A protein surface built mostly from loops poses a mixed chemical problem: its nonpolar side chains need covering, while its exposed backbone and polar groups need hydrogen-bond partners to replace the water a binder displaces. The target here is a macrophage migration inhibitory factor homolog from flowering plants, and the binder is a nanobody. All structures are computed, and every change in binding reflects how a structure prediction model scores the interface, with nothing measured.

Target sequence: MPCLNISTNVNLEGVDTSFVLSEATSTVAKLIGKPEAYVMIVLKGSVPMSFGGTEQPAAYAELVSIGGLNADVNKKLSAAISEMLETKLSIPKSRFFLKFYDTKGSFFGWNGSTF

Starting nanobody: QVQLVESGGGLVQAGGSLRLSCVVSGSISGKYIMGWYRQAPGKQRELVAAITNNDNTYYVDSVKGRFTISKDNAKKTVYLQMNSLKPEDTADYFCNLHLIESPNGQVWGQGTQVTVSS

Modelled complex:
């Protein structure tokens, strides 16, 4: 039941955001071993952002999941998501932070209840 | 180790009914969600209905009021009762089990075909 929340200073006008959301969904589901039907991707563009004292293209993301996270999976997720952001949004991998959050079903709401 | 076997598909006239069954072999422990997915020719697989271990149910809008998901814990079986069937319900139907708090806890059945003739 992953949620990937991405913020970037890159303007998303003219970007095929449906493709970005679809590719991110597939990548997260595959690497975490979760059904795509329960994967959420949030993508926010044009967010005021600096990294290392500059406003060059950058991003920050958070990935929360009910299990399926560990050191090896997290390395693969970081590699795949940074590659996607570089190829689709021209964000250098060196200007992207990704934070992982492991949680449990009782701390994750869905369909008027928790998991 | 866990396996899912679907049954109950077939050919039915529009307006008719079918009941799909999904039998679980092996042990399930912990939190889970089971679902029925369908895939029409040339389309992507879509979630149709789901039920959690605590009986929280979900339906896609196109089947609300016509389809009912239920489970029988003693028989380790999940059902999809499909009423008022339409030709657009024609698809391969797949049972899925997801062990919510386990890594790689997803299992698929092999599918059962449903064909609704007009």

Numbering is sequential along each chain, without an antibody scheme. At the start, the binder's CDR3 lies against target M1, K34, P35 and I66, CDR1 reaches target Y38, W110 and F115, and CDR2 meets target W110 and N111. Each variant edits the current lead and is compared with it.

H98F+N104S, both in CDR3, gives a predicted gain. H98 touches target M1, K34 and P35 and hydrogen-bonds to K34. F98 gives up that bond and sits against target M1, P35 and Y38, nonpolar surroundings that plausibly suit a phenyl ring. Binder position 104 stays peripheral, while the backbones of binder L99 and S102 gain bonds to target K34. Both edits are carried forward.

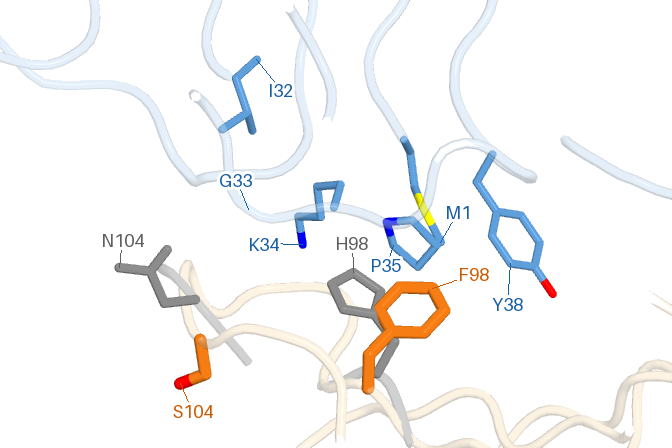
H98F+N104S near target M1, K34, P35 and Y38, with old side chains gray, new ones orange and target residues blue. Only one of the repeated predictions is pictured each time, with dashes for its possible hydrogen bonds; the description keeps to bonds found in a majority of the models.

L99Y+P103S+Q106M, also in CDR3, is predicted to improve binding. Q106 touches target P35, whereas M106 covers K34 as well, perhaps because its flexible, nonpolar chain fits along the lysine's hydrocarbon stem. Binder F98 now reaches K34 too. Y99 keeps the backbone bond to K34, and S103 remains marginal. All three edits enter the current lead.

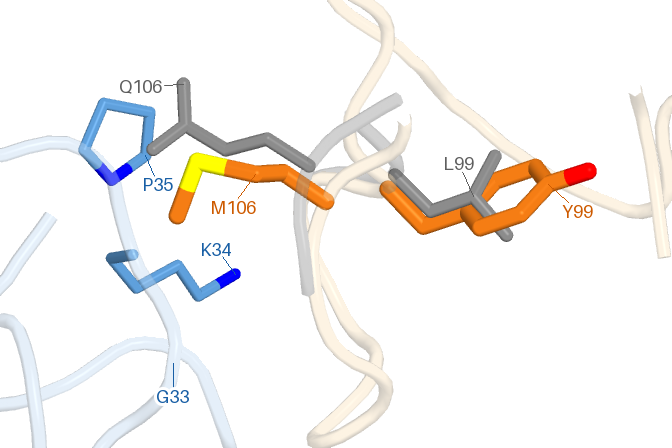
Q106M and L99Y beside target G33, K34 and P35.

F98S+E101Y, in CDR3, brings a large predicted loss. Of the phenylalanine's partners, the small serine keeps only target P35. Y101 still touches target I66 but lacks the glutamate's hydrogen bond to the backbone of target G105. Either change could be costly.

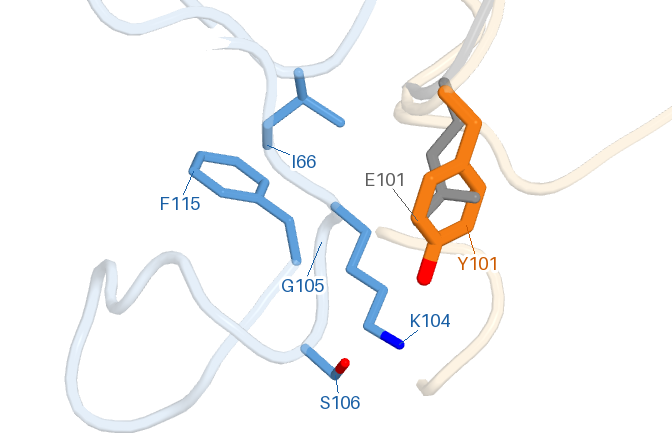
E101Y with target I66, K104, G105 and F115.

With T57H+M106H, in CDR2 and CDR3, predicted affinity decreases sharply. H57 preserves the backbone bond to target N111, but H106 holds only target P35 and releases K34. A rigid, polar ring may be a poor substitute for methionine there.

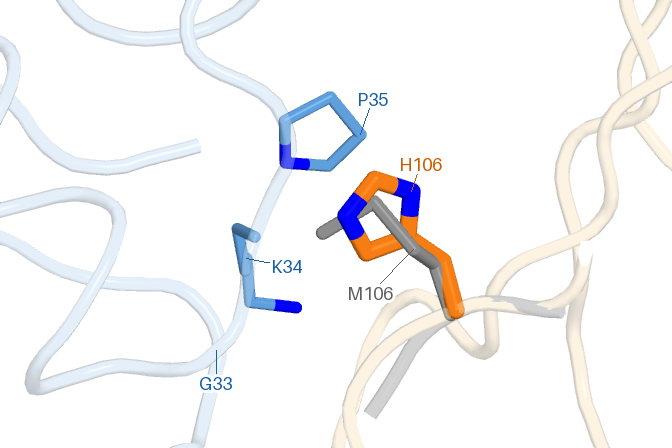
M106H next to target G33, K34 and P35.

The CDR3 variant Y99H+I100Y+S102G is far inferior by the score. Positions 99 and 102 both lose their backbone bonds to target K34, although Y100 retains the isoleucine's contacts with target M1, K34, I66 and F115. Backbone bonds depend on loop shape, which glycine may loosen.

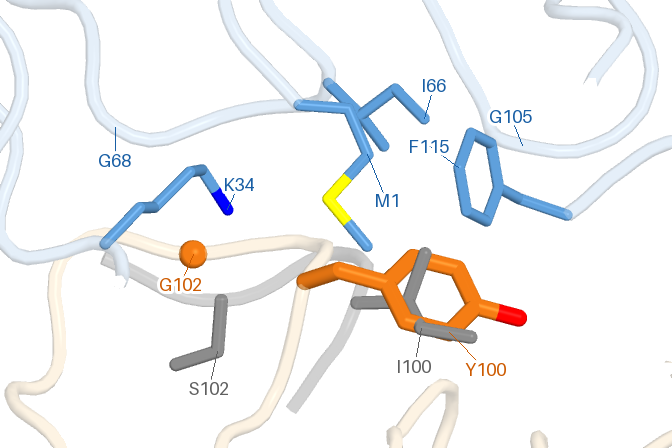
I100Y and S102G among target M1, K34, I66, G68 and F115.

F98W+M106Y, in CDR3, is predicted to destabilize the complex severely. The model cannot place this binder reliably, so its contacts are unknown. Both edits enlarge residues that rest on target K34 and P35, making crowding a possible cause.

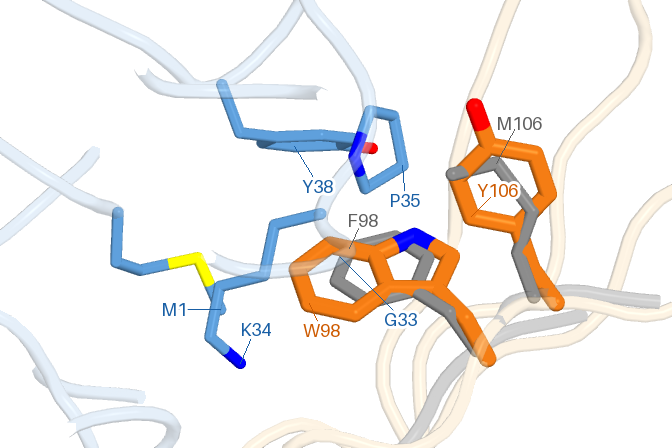
F98W and M106Y with target M1, K34, P35 and Y38.

Y58S+N96Y+S102P, spanning CDR2 and CDR3, produces a large predicted loss. S58 still meets target W110 but offers much less surface than tyrosine, and Y96 only grazes target Y38. P102, which has no backbone NH to donate, loses the serine's bond to target K34.

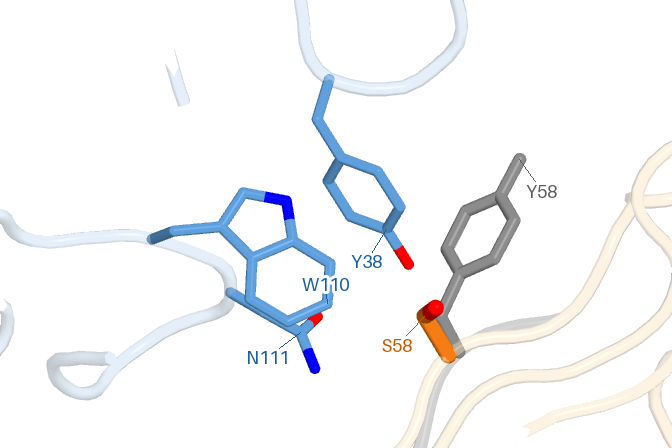
Y58S near target Y38, W110 and N111.

K31V+N56W+N96Q, one edit in each CDR, is predicted to impair binding greatly. Valine cannot reproduce the lysine's hydrogen bond to the backbone of target F115. W56 exchanges a bond to target N111 for contact with S113, and Q96 settles against target P35. The new packing apparently does not repay the lost polar interactions.

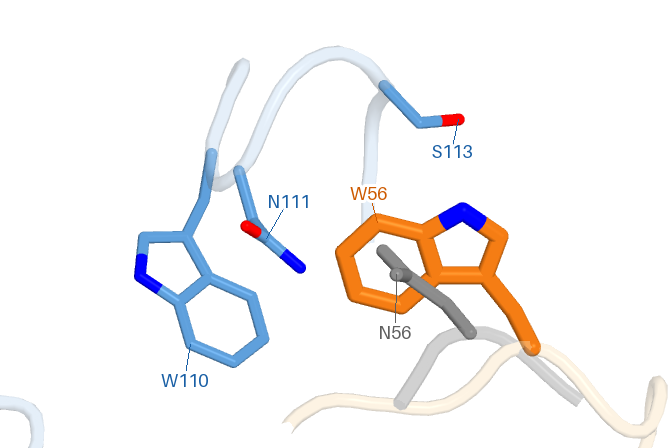
N56W beside target W110, N111 and S113.

For K31V+Y99K, in CDR1 and CDR3, predicted affinity falls steeply. The bond from binder position 31 to target F115 again disappears. K99 loses the backbone bond to target K34 and brings a like charge near it, while binder F98 also slips away from K34.

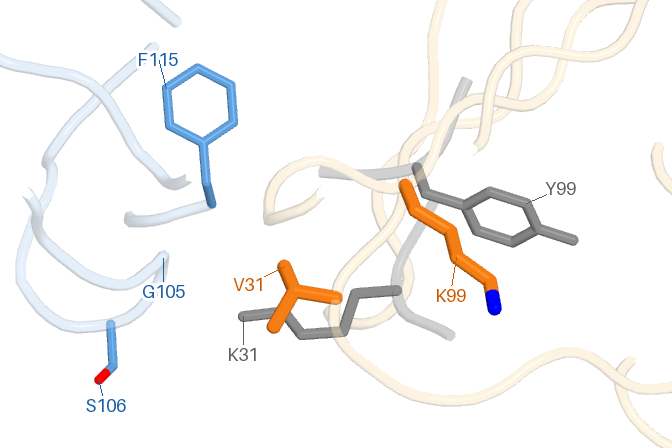
K31V and Y99K, shown with target G105, S106 and F115.

I100Y+E101W, in CDR3, scores far below the current lead. Y100 again keeps the isoleucine's partners, but W101 loses the bond to target G105 and merely brushes I66. Binder K31 loses its bond to target F115 as well, suggesting that the added bulk disturbs neighbouring loops.

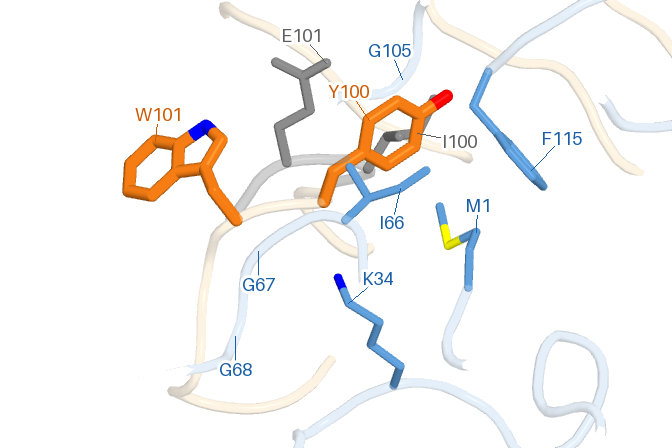
I100Y+E101W among target M1, K34, I66, G105 and F115.

K31Y+I33L, in CDR1, leads to a large predicted loss. Y31 finds no lasting contact to replace the bond to target F115. L33 touches target Y38 and F115 as isoleucine does, but binder I100 leaves F115. As in several earlier variants, binder N56 gains bonds to the backbones of target W110 and T114, so new hydrogen bonds alone do not signal a better design.

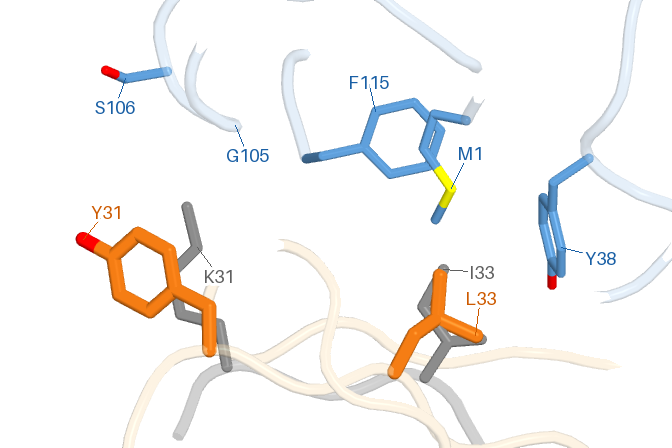
I33L and K31Y with target M1, Y38 and F115.

I33L+F98S, in CDR1 and CDR3, is predicted to weaken binding greatly. L33 keeps target Y38 but loses F115, and S98 again retains only target P35. Binder I100 also leaves target M1, so the nonpolar centre of the interface is less well covered.

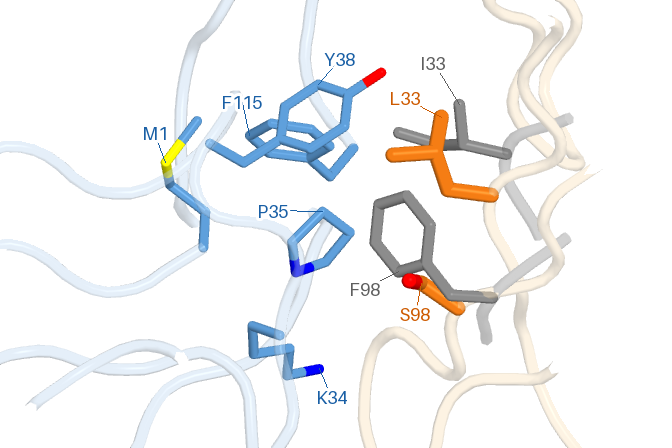
F98S and I33L near target M1, K34, P35, Y38 and F115.

F98L+E101V, in CDR3, is much inferior by the score. L98 preserves all the phenylalanine's partners, whereas V101 loses the bond to target G105 and most of the contact with I66. This points toward position 101, although leucine may also fill its space less well.

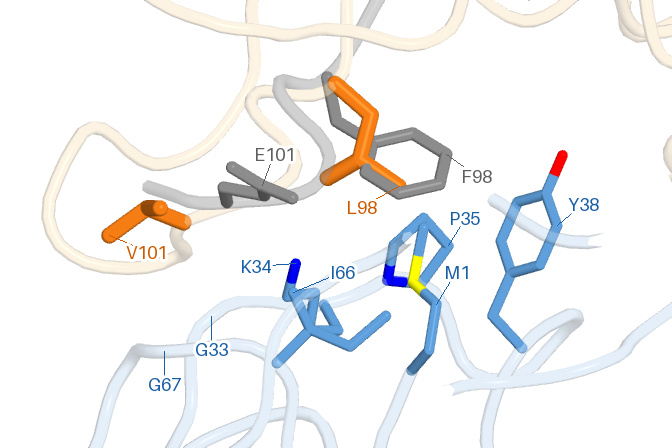
F98L+E101V with target M1, K34, P35, Y38 and I66.

With T52W+N54E, in CDR2, predicted affinity increases. T52 scarcely reaches target W110, but W52 lies against both W110 and F115 and hydrogen-bonds to the backbone of target T114. An indole offers a broad nonpolar face and an NH donor, matching this mixture of rings and backbone. Binder N56 switches from target N111 to S113, and binder Y99 loses its bond to target K34. Position 54 has no stable contact before or after, so tryptophan is the likelier contributor, though it is not tested alone. Both edits join the current lead.

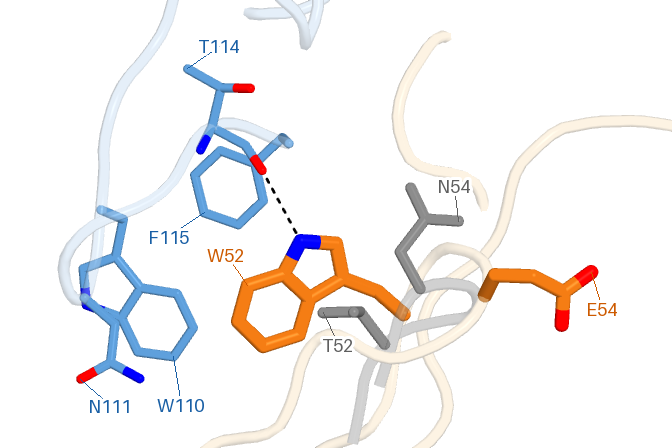
T52W+N54E beside target W110, N111, T114 and F115.

K31N+N53S+F98Y, spread over all three CDRs, is predicted to destabilize the complex strongly. The shorter N31 loses the bond to target F115, and S53 gives up a faint contact with T114 and F115. Y98 keeps the phenylalanine's contacts and adds bonds to target K34 and the M1 backbone, which may not repay the cost of burying a hydroxyl.

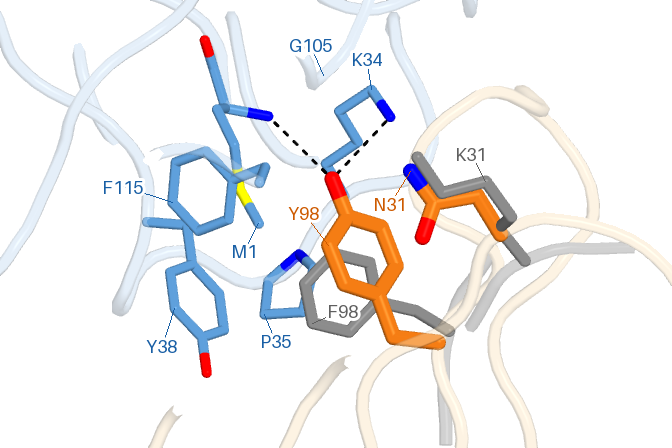
F98Y and K31N with target M1, K34, P35, Y38 and F115.

N53I+E101H+S102T, in CDR2 and CDR3, gives a predicted loss, milder than the preceding ones. I53 gains packing against target F115, H101 touches target I66 and K104, and position 102 stays peripheral. However, the bonds from binder position 101 to target G105 and from binder K31 to target F115 both vanish, plausibly outweighing those additions.

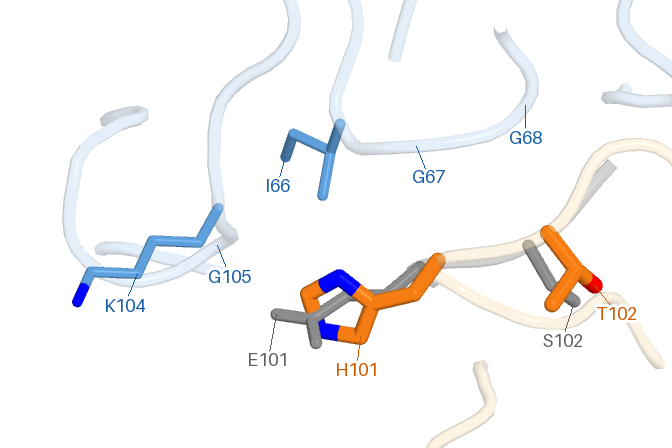
E101H and S102T near target I66, G68, K104 and G105.

Y58E+S103A, in CDR2 and CDR3, is predicted to impair binding severely. E58 still touches target W110 and gains a bond to Y38, while A103 loosens the contact with target G68. Binder W52 loses target T114 and F115, and framework L47 leaves target Y38, hinting that the tyrosine ring supports its neighbours.

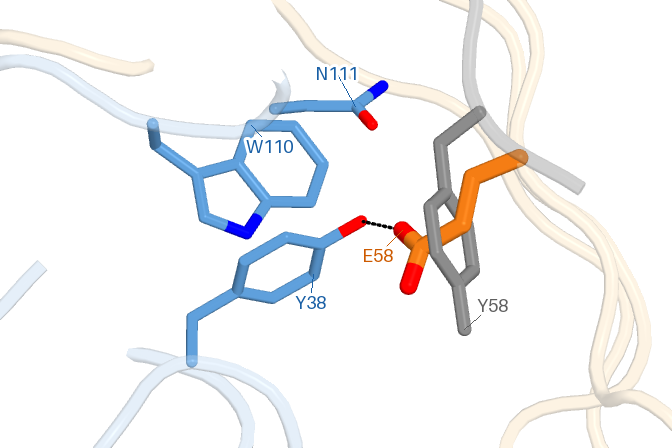
Y58E with target Y38, W110 and N111.

I33Y+Y58Q+I100Y, one edit per CDR, is far inferior by the score. No dependable binding geometry emerges. In the current lead, both isoleucines contact target M1 and F115, so two tyrosines might overfill that space, while Q58 removes the ring beside target W110.

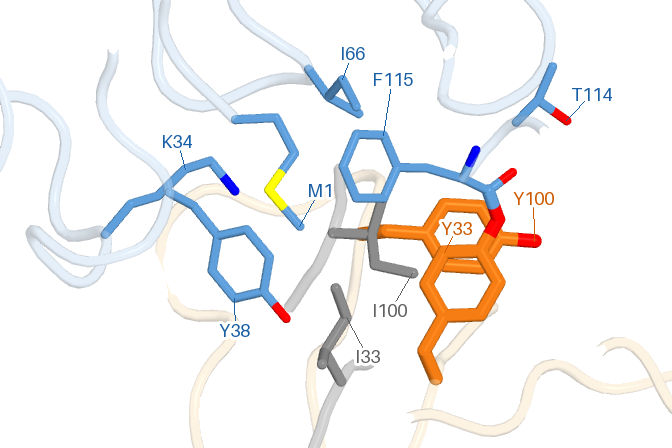
I100Y and I33Y among target M1, K34, Y38, I66 and F115.

Y58L+N96D, in CDR2 and CDR3, causes a large drop in predicted affinity. L58 still touches target W110, position 96 still just skims target P35, and framework L47 loses target Y38. These modest changes do not explain so large a loss, though a missing aromatic ring or the added charge could matter.

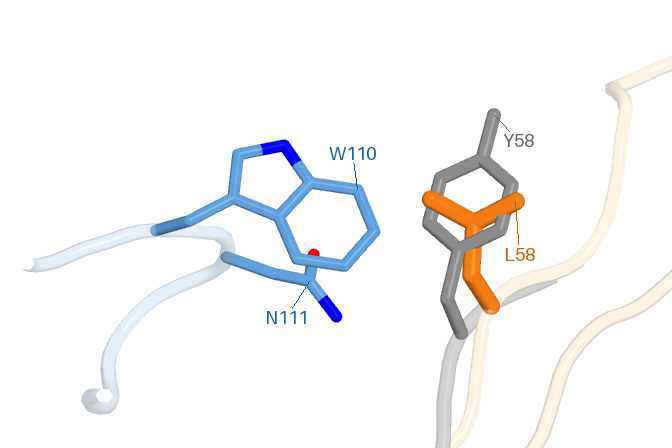
Y58L beside target W110 and N111.

The best design overall carries T52W+N54E+H98F+L99Y+P103S+N104S+Q106M. It is far superior to the starting nanobody by the score, and its interface is predicted with confidence.

Final nanobody: QVQLVESGGGLVQAGGSLRLSCVVSGSISGKYIMGWYRQAPGKQRELVAAIWNEDNTYYVDSVKGRFTISKDNAKKTVYLQMNSLKPEDTADYFCNLFYIESSSGMVWGQGTQVTVSS

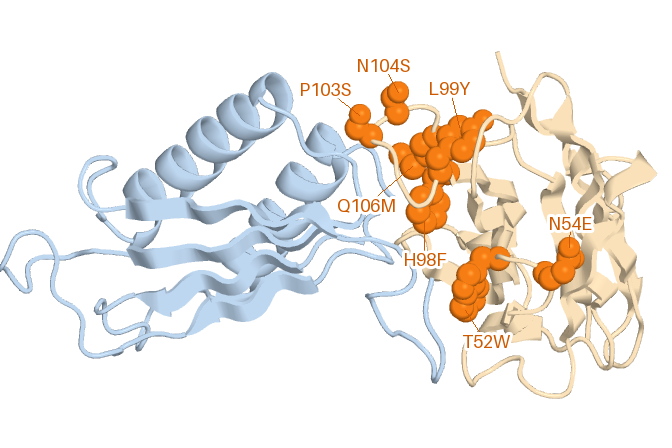
The final complex, with the target pale blue, the binder pale orange and side chains that differ from the start as orange spheres.

For this target, the predictions favor a closely fitted nonpolar centre. On the binder, that means phenylalanine at 98 against target M1, K34, P35 and Y38, flexible methionine at 106 over target K34 and P35, and isoleucines at 33 and 100 against target M1 and F115, with framework L47 covering target A37 and Y38. Target W110 is best served by aromatic partners, binder W52 and Y58.

Around this centre, the predictions favor polar groups that reach the target's backbone: binder K31 to F115, E101 to G105 and W52 to T114. Binder N56 adds a bond to target S113, and the backbones of binder T57 and I100 bond to target N111 and K34. The changes to avoid are shrinking the ring at 98 or 58, putting bulkier aromatics at 33, 98, 100 or 106, and replacing K31 or E101 with side chains that lose their bonds. Because every variant combines edits, these preferences are inferences from recurring patterns.